The target was a Fis family transcriptional regulator from Comamonas.

Target sequence: MSRTRFFRSGGKPQGDPLKAINHHHTLLKAQEVADTMQPLRDGFGVMRAGVASHDHYVVVYTIFRIASEIEKQGVVRGLAEHIQQALQACDSYYSRCMCADVWTAHELEFSELDAMANMIELHEFQLKQLTLAELHAAARKLIARTQSTGGEVYRADIDLKNMKPMQQQKQGVPA

Starting minibinder sequence: MSINGKILKEPIVAEINRPEEGRRYRLWLHKIRDLDTGEEEYFVNQYNLDTGELRSYAVKFLADVLQ

Predicted structure:
């Protein structure tokens, strides 16, 4: 049962190595934070509307797990309780939507909405405090942690390059 | 900073730990509701653990809250 098939992982360090190294060790710029937050906001938006696919859920869930890895880094910390509340909200929502390997879109309950909306704002706060290198390290830690537990590994490099049609291929909401 | 807003919850206590940059901070993130617009945002009190300097700002508009 895959939770992370279409998740963005950290980027590959390609191109000019000196330029890449310098960029990776400065704080994320405002536009980079906004771009990184956009998939989370989009996925949450369709969850709020009650029409999220399993893939939309996986995007939101995985980003909240990255928020947990950022907490463990210790550069920006103190958010563990709020991260746990958001992940518990994800688990509660997942249990309602996924039954016998069939996904059915449901609305968020108020407590789930509140926990996730708060964590989205706190994740933006986290990103404003990080370098690109630190964000990528958190993503790599999540991949490694998933692999060590026998979980399904993201095909991040290939899947991220092929995710662009996903917003355009939304099917009708299951009844 | 003067805020026309209502504090909604106990603050979140957070830290930033970058000692090589002199950025060892303790932060109190207060969830507030703007009484004029009804919008909710985080307002931050930032304390430098090494110097004792205190700064206050809104998360969305960091530079705009420091006077």
């Amino acid at each position: 049962m895959s939770r992370t098939r279409f998740f963005r992982s950290g980027g590959k360090p390609q191109g000019d190595p000196l330029k890449a190294i310098n960029h990776h060790h400065t704080l994320l710029k405002a536009q980079e934070v906004a771009d990184t937050m956009q998939p989370l906001r989009d996925g949450f938006g369709v969850m709020r509307a009650g029409v999220a696919s399993h893939d939309h859920y996986v995007v939101v869930y995985t980003i909240f797990r990255i928020a947990s890895e950022i907490e463990k880094q210790g550069v920006v910390r103190g958010l563990a309780e709020h991260i746990q509340q958001a992940l518990q909200a994800c688990d509660s929502y997942y249990s309602r939507c996924m039954c016998a390997d069939v996904w059915t879109a449901h609305e968020l309950e108020f407590s789930e909405l509140d926990a996730m909306a708060n964590m989205i704002e706190l994740h933006e706060f986290q990103l404003k405090q990080l370098t690109l290198a630190e964000l990528h390290a958190a993503a790599r830690k999540l991949i490694a942690r998933t692999q060590s537990t026998g979980g399904e590994v993201y095909r991040a490099d290939i899947d991220l390059k092929n995710m662009k049609p996903m917003q355009q291929q939304k099917q009708g909401v299951p009844a | 900073m003067s805020i026309n807003g209502k504090i909604l919850k106990e603050p979140i206590v957070a830290e930033i730990n970058r000692p090589e940059e002199g950025r060892r901070y303790r932060l109190w993130l207060h969830k507030i509701r703007d009484l004029d617009t009804g919008e909710e945002e985080y307002f931050v009190n930032q304390y430098n653990l090494d110097t004792g300097e205190l700064r206050s700002y809104a998360v969305k508009f960091l530079a705009d809250v420091l006077q």

The structures and binding changes were computed, not measured, and reflect how a prediction model judged each variant's interface.

## Ala63 to Ser

Swapping Ala63 to Ser, in the binder's C-terminal loop, gave a far better predicted binder than the starting design. Alanine had made no lasting contact with the target. Serine lay against target Glu124 and Lys128 and formed a backbone hydrogen bond to Lys128.

The binder also shifted position. Its Ala14, Ile16 and Asn17 came to rest on target Phe125, Val76 and Arg77, respectively. Binder Lys9 lost its salt bridge to target Asp114, and binder Leu29 and Tyr42 left target Phe125 and Leu122. The gain may therefore have come from the new seating as well as from the serine's own contacts. This design became the baseline.

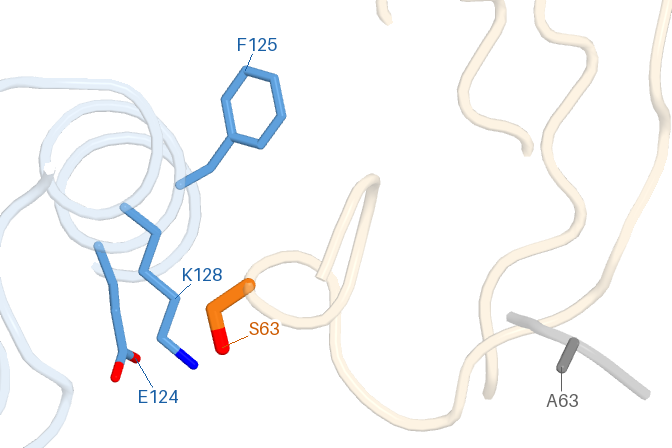
Ala63 to Ser, with the old binder laid onto the new pose, showing the old side chain in gray, the new one in orange, and target Glu124, Phe125 and Lys128 in blue. Only one of the repeated predictions is pictured each time, with dashes for its possible hydrogen bonds; the text goes by what most predictions agree on, which may be fewer bonds.

## Lys31 to Arg

Lys31 to Arg, on the binder's third strand, left predicted binding about the same. Lysine only grazed target Glu121, and arginine did likewise. The swap preserved a positive charge at a marginal contact, which probably explains why it mattered so little. The baseline kept Lys31.

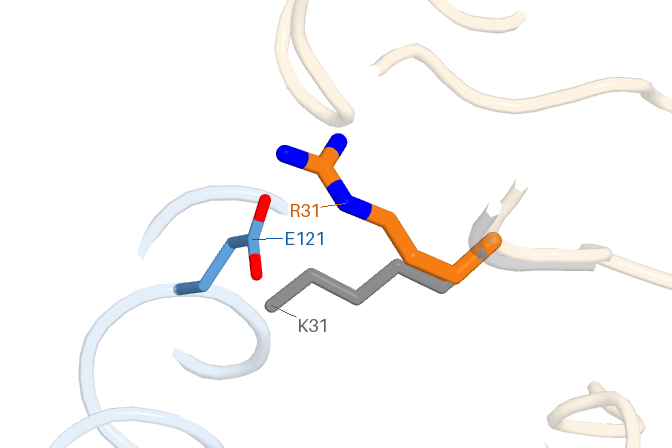
Lys31 to Arg beside target Glu121.

## Ile12 to Phe

With Ile12 to Phe on the second strand, the design was a far poorer predicted binder. Isoleucine had nestled against target His82 and Leu122. Phenylalanine retained both partners and also reached target Leu79, so the contacts alone did not explain the drop. A rigid aromatic ring may have fitted this patch less comfortably than a smaller, branched side chain. Ile12 stayed.

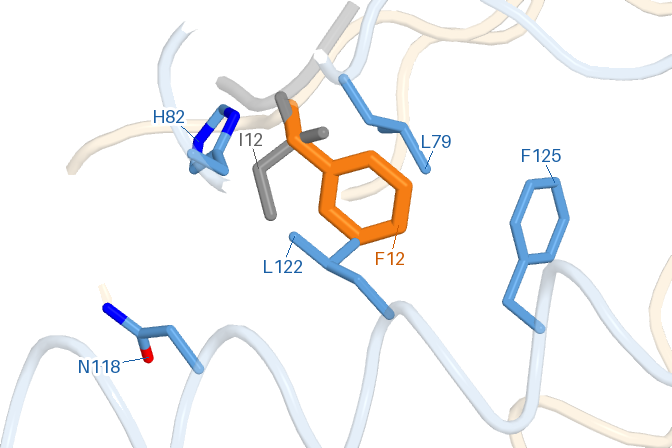
Ile12 to Phe among target Leu79, His82, Asn118, Leu122 and Phe125.

## Ile16 to Lys

Farther along the second strand, Ile16 to Lys produced a much poorer predicted binder. Isoleucine had rested on target Val76 and Gln129, whereas the lysine design could not be placed reliably on the target. A likely reason is that a charged amine gives up favorable contact with water when pressed against a partly nonpolar surface. The swap was dropped.

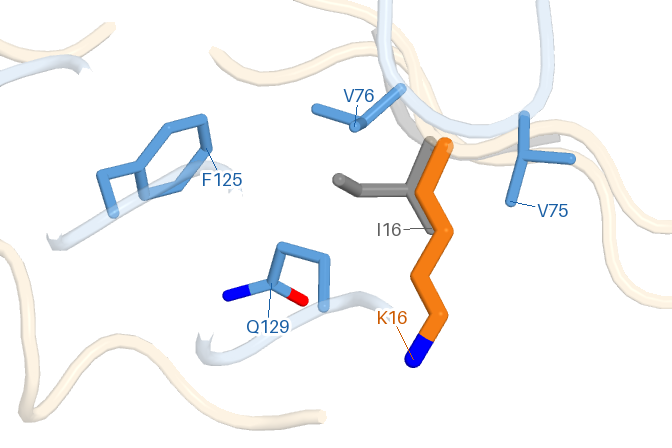
Ile16 to Lys with target Val75, Val76, Phe125 and Gln129.

## Asn17 to Val

The design carrying Asn17 to Val, also on the second strand, was a poorer predicted binder than the baseline. Both residues formed a main-chain hydrogen bond with the backbone of target Val75 and leaned on target Arg77. Binder Ile16 even gained a contact with target Phe125, so no lost interaction accounted for the result. The polar amide may simply have suited the edge of this target loop better than valine's methyl groups. Asn17 was retained.

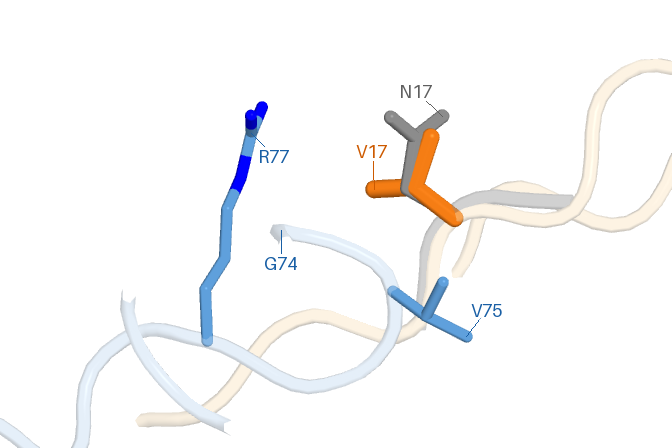
Asn17 to Val alongside target Gly74, Val75 and Arg77.

## Arg23 to Ala

Arg23 to Ala, on the third strand, made neither a better nor a poorer predicted binder. Arginine had just brushed target Gln129. The binder shifted, leaving alanine in equally faint contact with target Ile21. Binder Met1 formed a backbone hydrogen bond with target Arg8, while binder Ser2 hydrogen-bonded to target Arg5 and lay against Phe7. These added contacts between the chains' N-terminal ends brought no net advantage, and the baseline was unchanged.

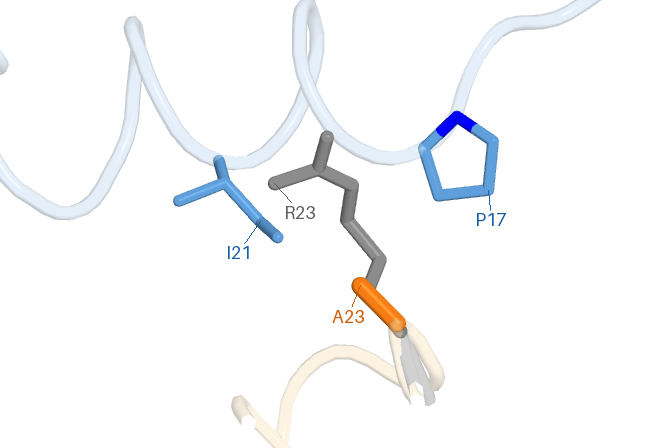
Arg23 to Ala near target Pro17 and Ile21, with the old binder laid onto the new pose.

## Ile16 to Phe

Swapping Ile16 to Phe yielded a better predicted binder. Where isoleucine had touched target Val76 and Gln129, phenylalanine kept only Gln129, but the interface changed around it. Binder Asn17 gained a hydrogen bond to the backbone of target Gly74, binder Asp64 a salt bridge with target Lys128, and binder Leu66 a contact with target Phe125. In exchange, binder Ala14 and Leu27 came off Phe125, and Asn17 came off target Arg77.

The benefit plausibly arose from these adjustments in the strand and C-terminal loop, since the ring itself found no new partner. Phe16 was carried forward in the new baseline.

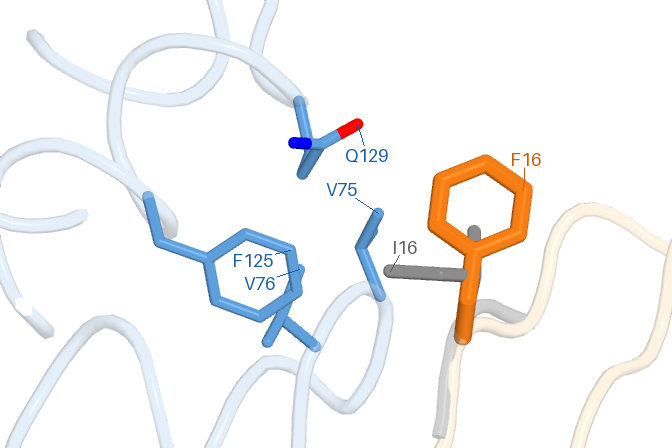
Ile16 to Phe with target Val75, Val76, Phe125 and Gln129.

## Phe16 to Arg

At the same position, Phe16 to Arg made the design a far poorer predicted binder. The ring had lain against target Gln129, and with arginine no dependable binding arrangement emerged. Together with the lysine result, this suggested that the surface around target Val76 and Gln129 favors a hydrophobic side chain over a long, positively charged one. The baseline kept Phe16.

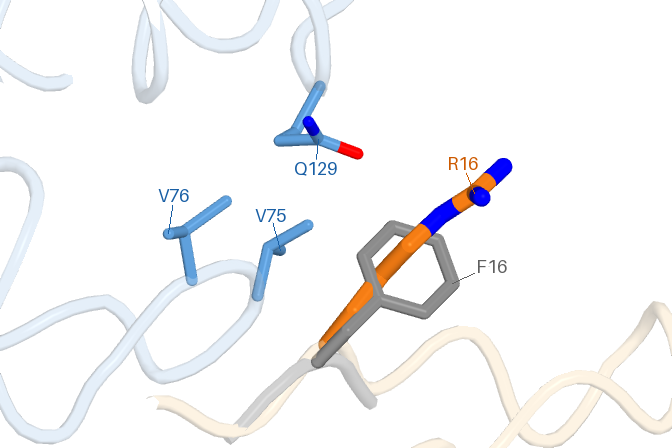
Phe16 to Arg near target Val75, Val76 and Gln129.

## Asn17 to Pro

Asn17 to Pro resulted in a much poorer predicted binder. Asparagine had hydrogen-bonded to the backbones of target Gly74 and Val75, while the proline design's position on the target was uncertain. Proline has no backbone amide hydrogen and restricts the shape of a strand, so it probably disrupted pairing with the target loop. That would fit the milder loss with valine, which preserved the bond to Val75. The swap was not kept.

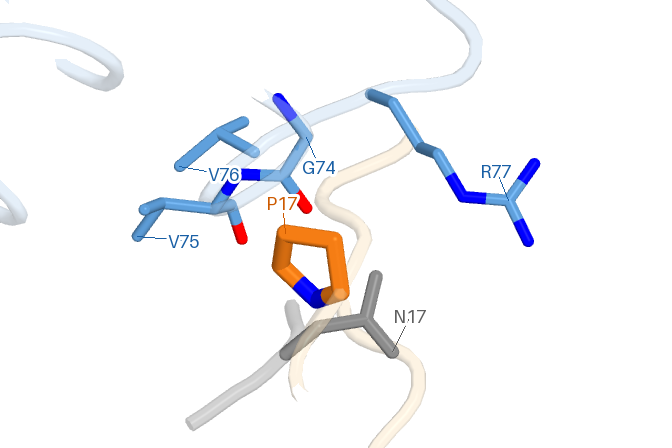
Asn17 to Pro, laid onto the earlier design's pose, beside target Gly74, Val75, Val76 and Arg77.

## Leu66 to Lys

In the C-terminal loop, Leu66 to Lys gave a far poorer predicted binder. Leucine had sat against target Phe125 and Gln129, and the model found no convincing placement for the lysine design. Leucine is well suited to covering an aromatic ring, and a charged side chain presumably could not supply the same nonpolar cover. Leu66 remained.

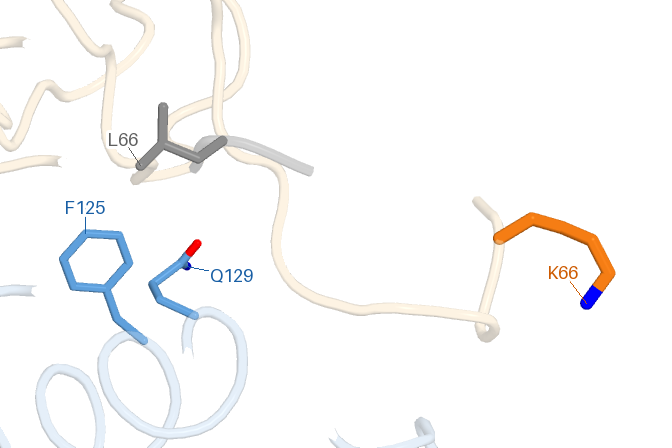
Leu66 to Lys, laid onto the earlier design's pose, with target Phe125 and Gln129.

## Ala14 to Glu

The design with Ala14 to Glu, on the second strand, was a much poorer predicted binder. Alanine had only skimmed target Arg77, Gly78 and Leu79, yet glutamate left the complex without a well-defined arrangement. The nearby target arginine might have seemed a good partner for an acid, but there may have been too little room or water for a larger, charged group. Ala14 stayed in the baseline.

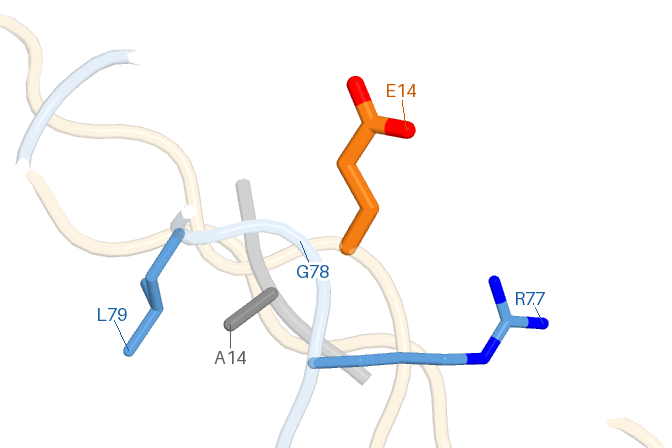
Ala14 to Glu, laid onto the earlier design's pose, next to target Arg77, Gly78 and Leu79.

## Val65 to Glu

Val65 to Glu, in the C-terminal loop, led to a far poorer predicted binder. Valine had pressed against target Phe125, whereas the glutamate design had no reliable position on the target. A carboxylate is a poor match for the face of an aromatic ring, so the loss probably reflected placing charge on this hydrophobic patch. The swap was discarded.

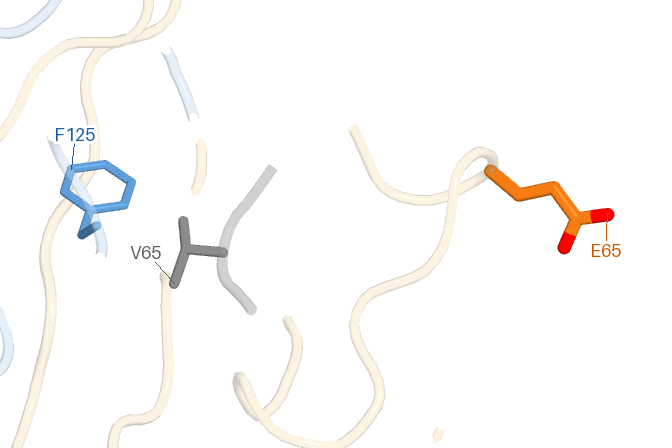
Val65 to Glu, laid onto the earlier design's pose, beside target Phe125.

## Val65 to Ala

With Val65 to Ala, the design was a better predicted binder. Alanine still reached target Phe125, as valine had. Binder Leu27 regained its contact with that ring and binder Ser63 also met it, although binder Gln67 lost touch with target Lys128. The smaller nonpolar side chain may have let its neighbors settle more closely around Phe125, without the charge that glutamate had brought. Ala65 joined Ser63 and Phe16 in the baseline.

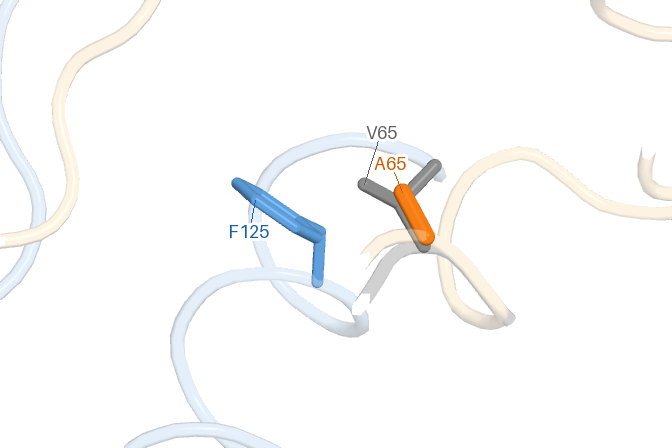
Val65 to Ala beside target Phe125.

## Leu62 to Phe

Leu62 to Phe, in the same loop, made a poorer predicted binder. Leucine had spanned Glu121, Leu122 and Phe125 on a target helix. Phenylalanine held on to Leu122 and Phe125 but lost Glu121, suggesting that the flat ring followed the helical surface less well than leucine did. The baseline retained Leu62.

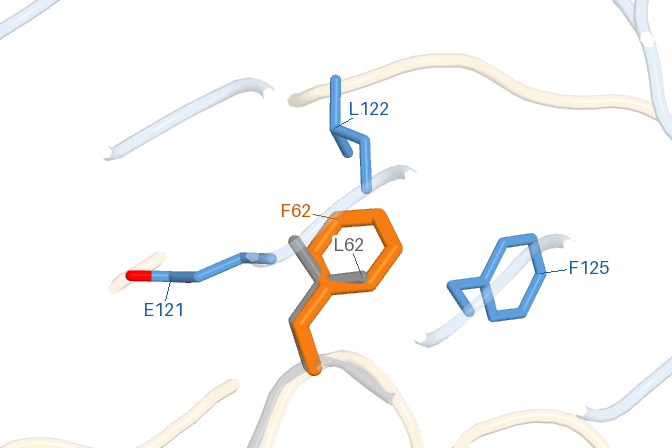
Leu62 to Phe with target Glu121, Leu122 and Phe125.

## Arg18 to Ser

Swapping Arg18 to Ser on the second strand produced a far poorer predicted binder. Arginine had lain along target Val75, hydrogen-bonded to the backbone of target Gln129 and formed a salt bridge with target Glu134. The serine design could not be positioned with confidence. Serine is short and uncharged, and probably could not bridge the target's Val75 loop and its Glu134 helix. Arg18 was kept.

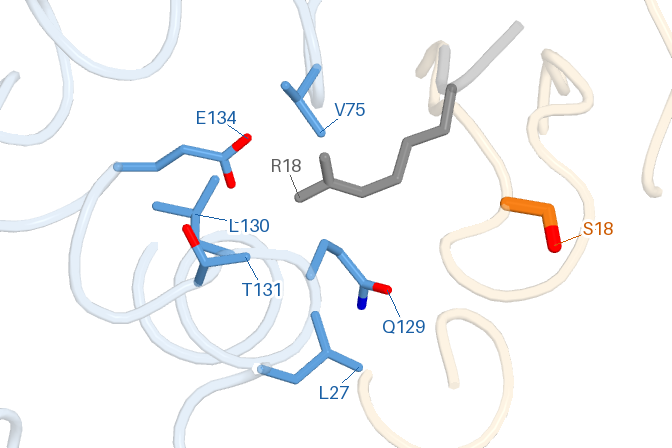
Arg18 to Ser, laid onto the earlier design's pose, with target residues including Val75, Gln129 and Glu134.

## Phe16 to Leu

Phe16 to Leu gave about as good a predicted binder as the baseline. Leucine kept the ring's contact with target Gln129 and added target Val75. Binder Ala14 returned to target Phe125, and binder Asn17 regained target Arg77 while losing its hydrogen bond to target Gly74. These changes appeared to balance, implying that position 16 did not require an aromatic ring. The baseline stayed with Phe16.

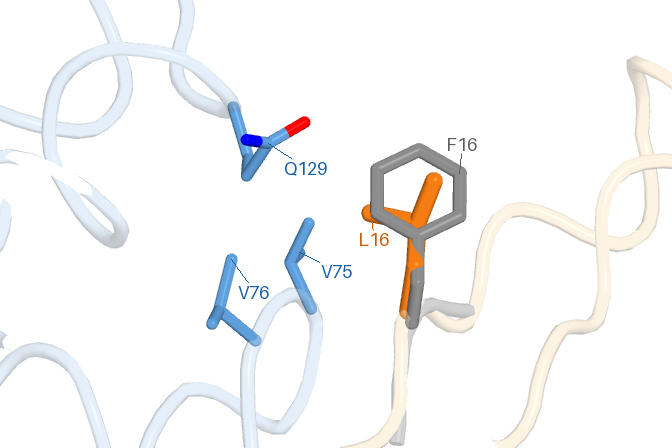
Phe16 to Leu with target Val75, Val76 and Gln129.

## The resulting design

The best design combined Ile16 to Phe, Ala63 to Ser and Val65 to Ala. It was a far better predicted binder than the start, and its interface was modelled with confidence.

Final sequence: MSINGKILKEPIVAEFNRPEEGRRYRLWLHKIRDLDTGEEEYFVNQYNLDTGELRSYAVKFLSDALQ

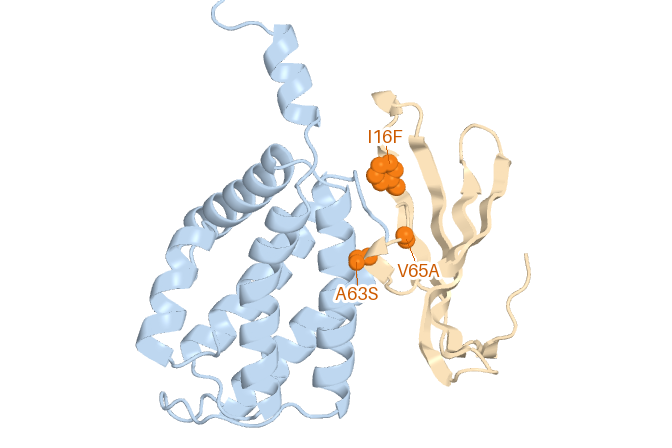
The whole final complex, with the target in pale blue, the binder in pale orange and the side chains that differ from the start as orange spheres.

## What the predictions favored

Along the binder's second strand, the predictions favored backbone pairing with the target loop from Gly74 to Arg77. Binder Glu15 and Asn17 supplied that pairing, and Glu15 added a salt bridge to target Arg77. The preferred side chains were a branched aliphatic one at position 12, a small one at 14, a large hydrophobic one such as Phe or Leu at 16, and Asn at 17. At 18, the long, positive Arg reached target Glu134.

In the binder's C-terminal loop, they favored close nonpolar cover of target Phe125 by Leu62, Ala65 and Leu66, supported by Leu27 from the third strand. Polar contacts bordered this patch, with binder Ser63 and Asp64 engaging target Lys128 and binder Tyr42 hydrogen-bonding to target Glu121.

The changes to avoid in the binder were positive charge at 16 or 66, negative charge at 14 or 65, proline or, less severely, valine at 17, and cutting Arg18 back to serine. Extra bulk was not a general route to better predicted binding: phenylalanine helped at 16 but was disfavored at 12 and 62, and position 65 did best with the smallest side chain tried.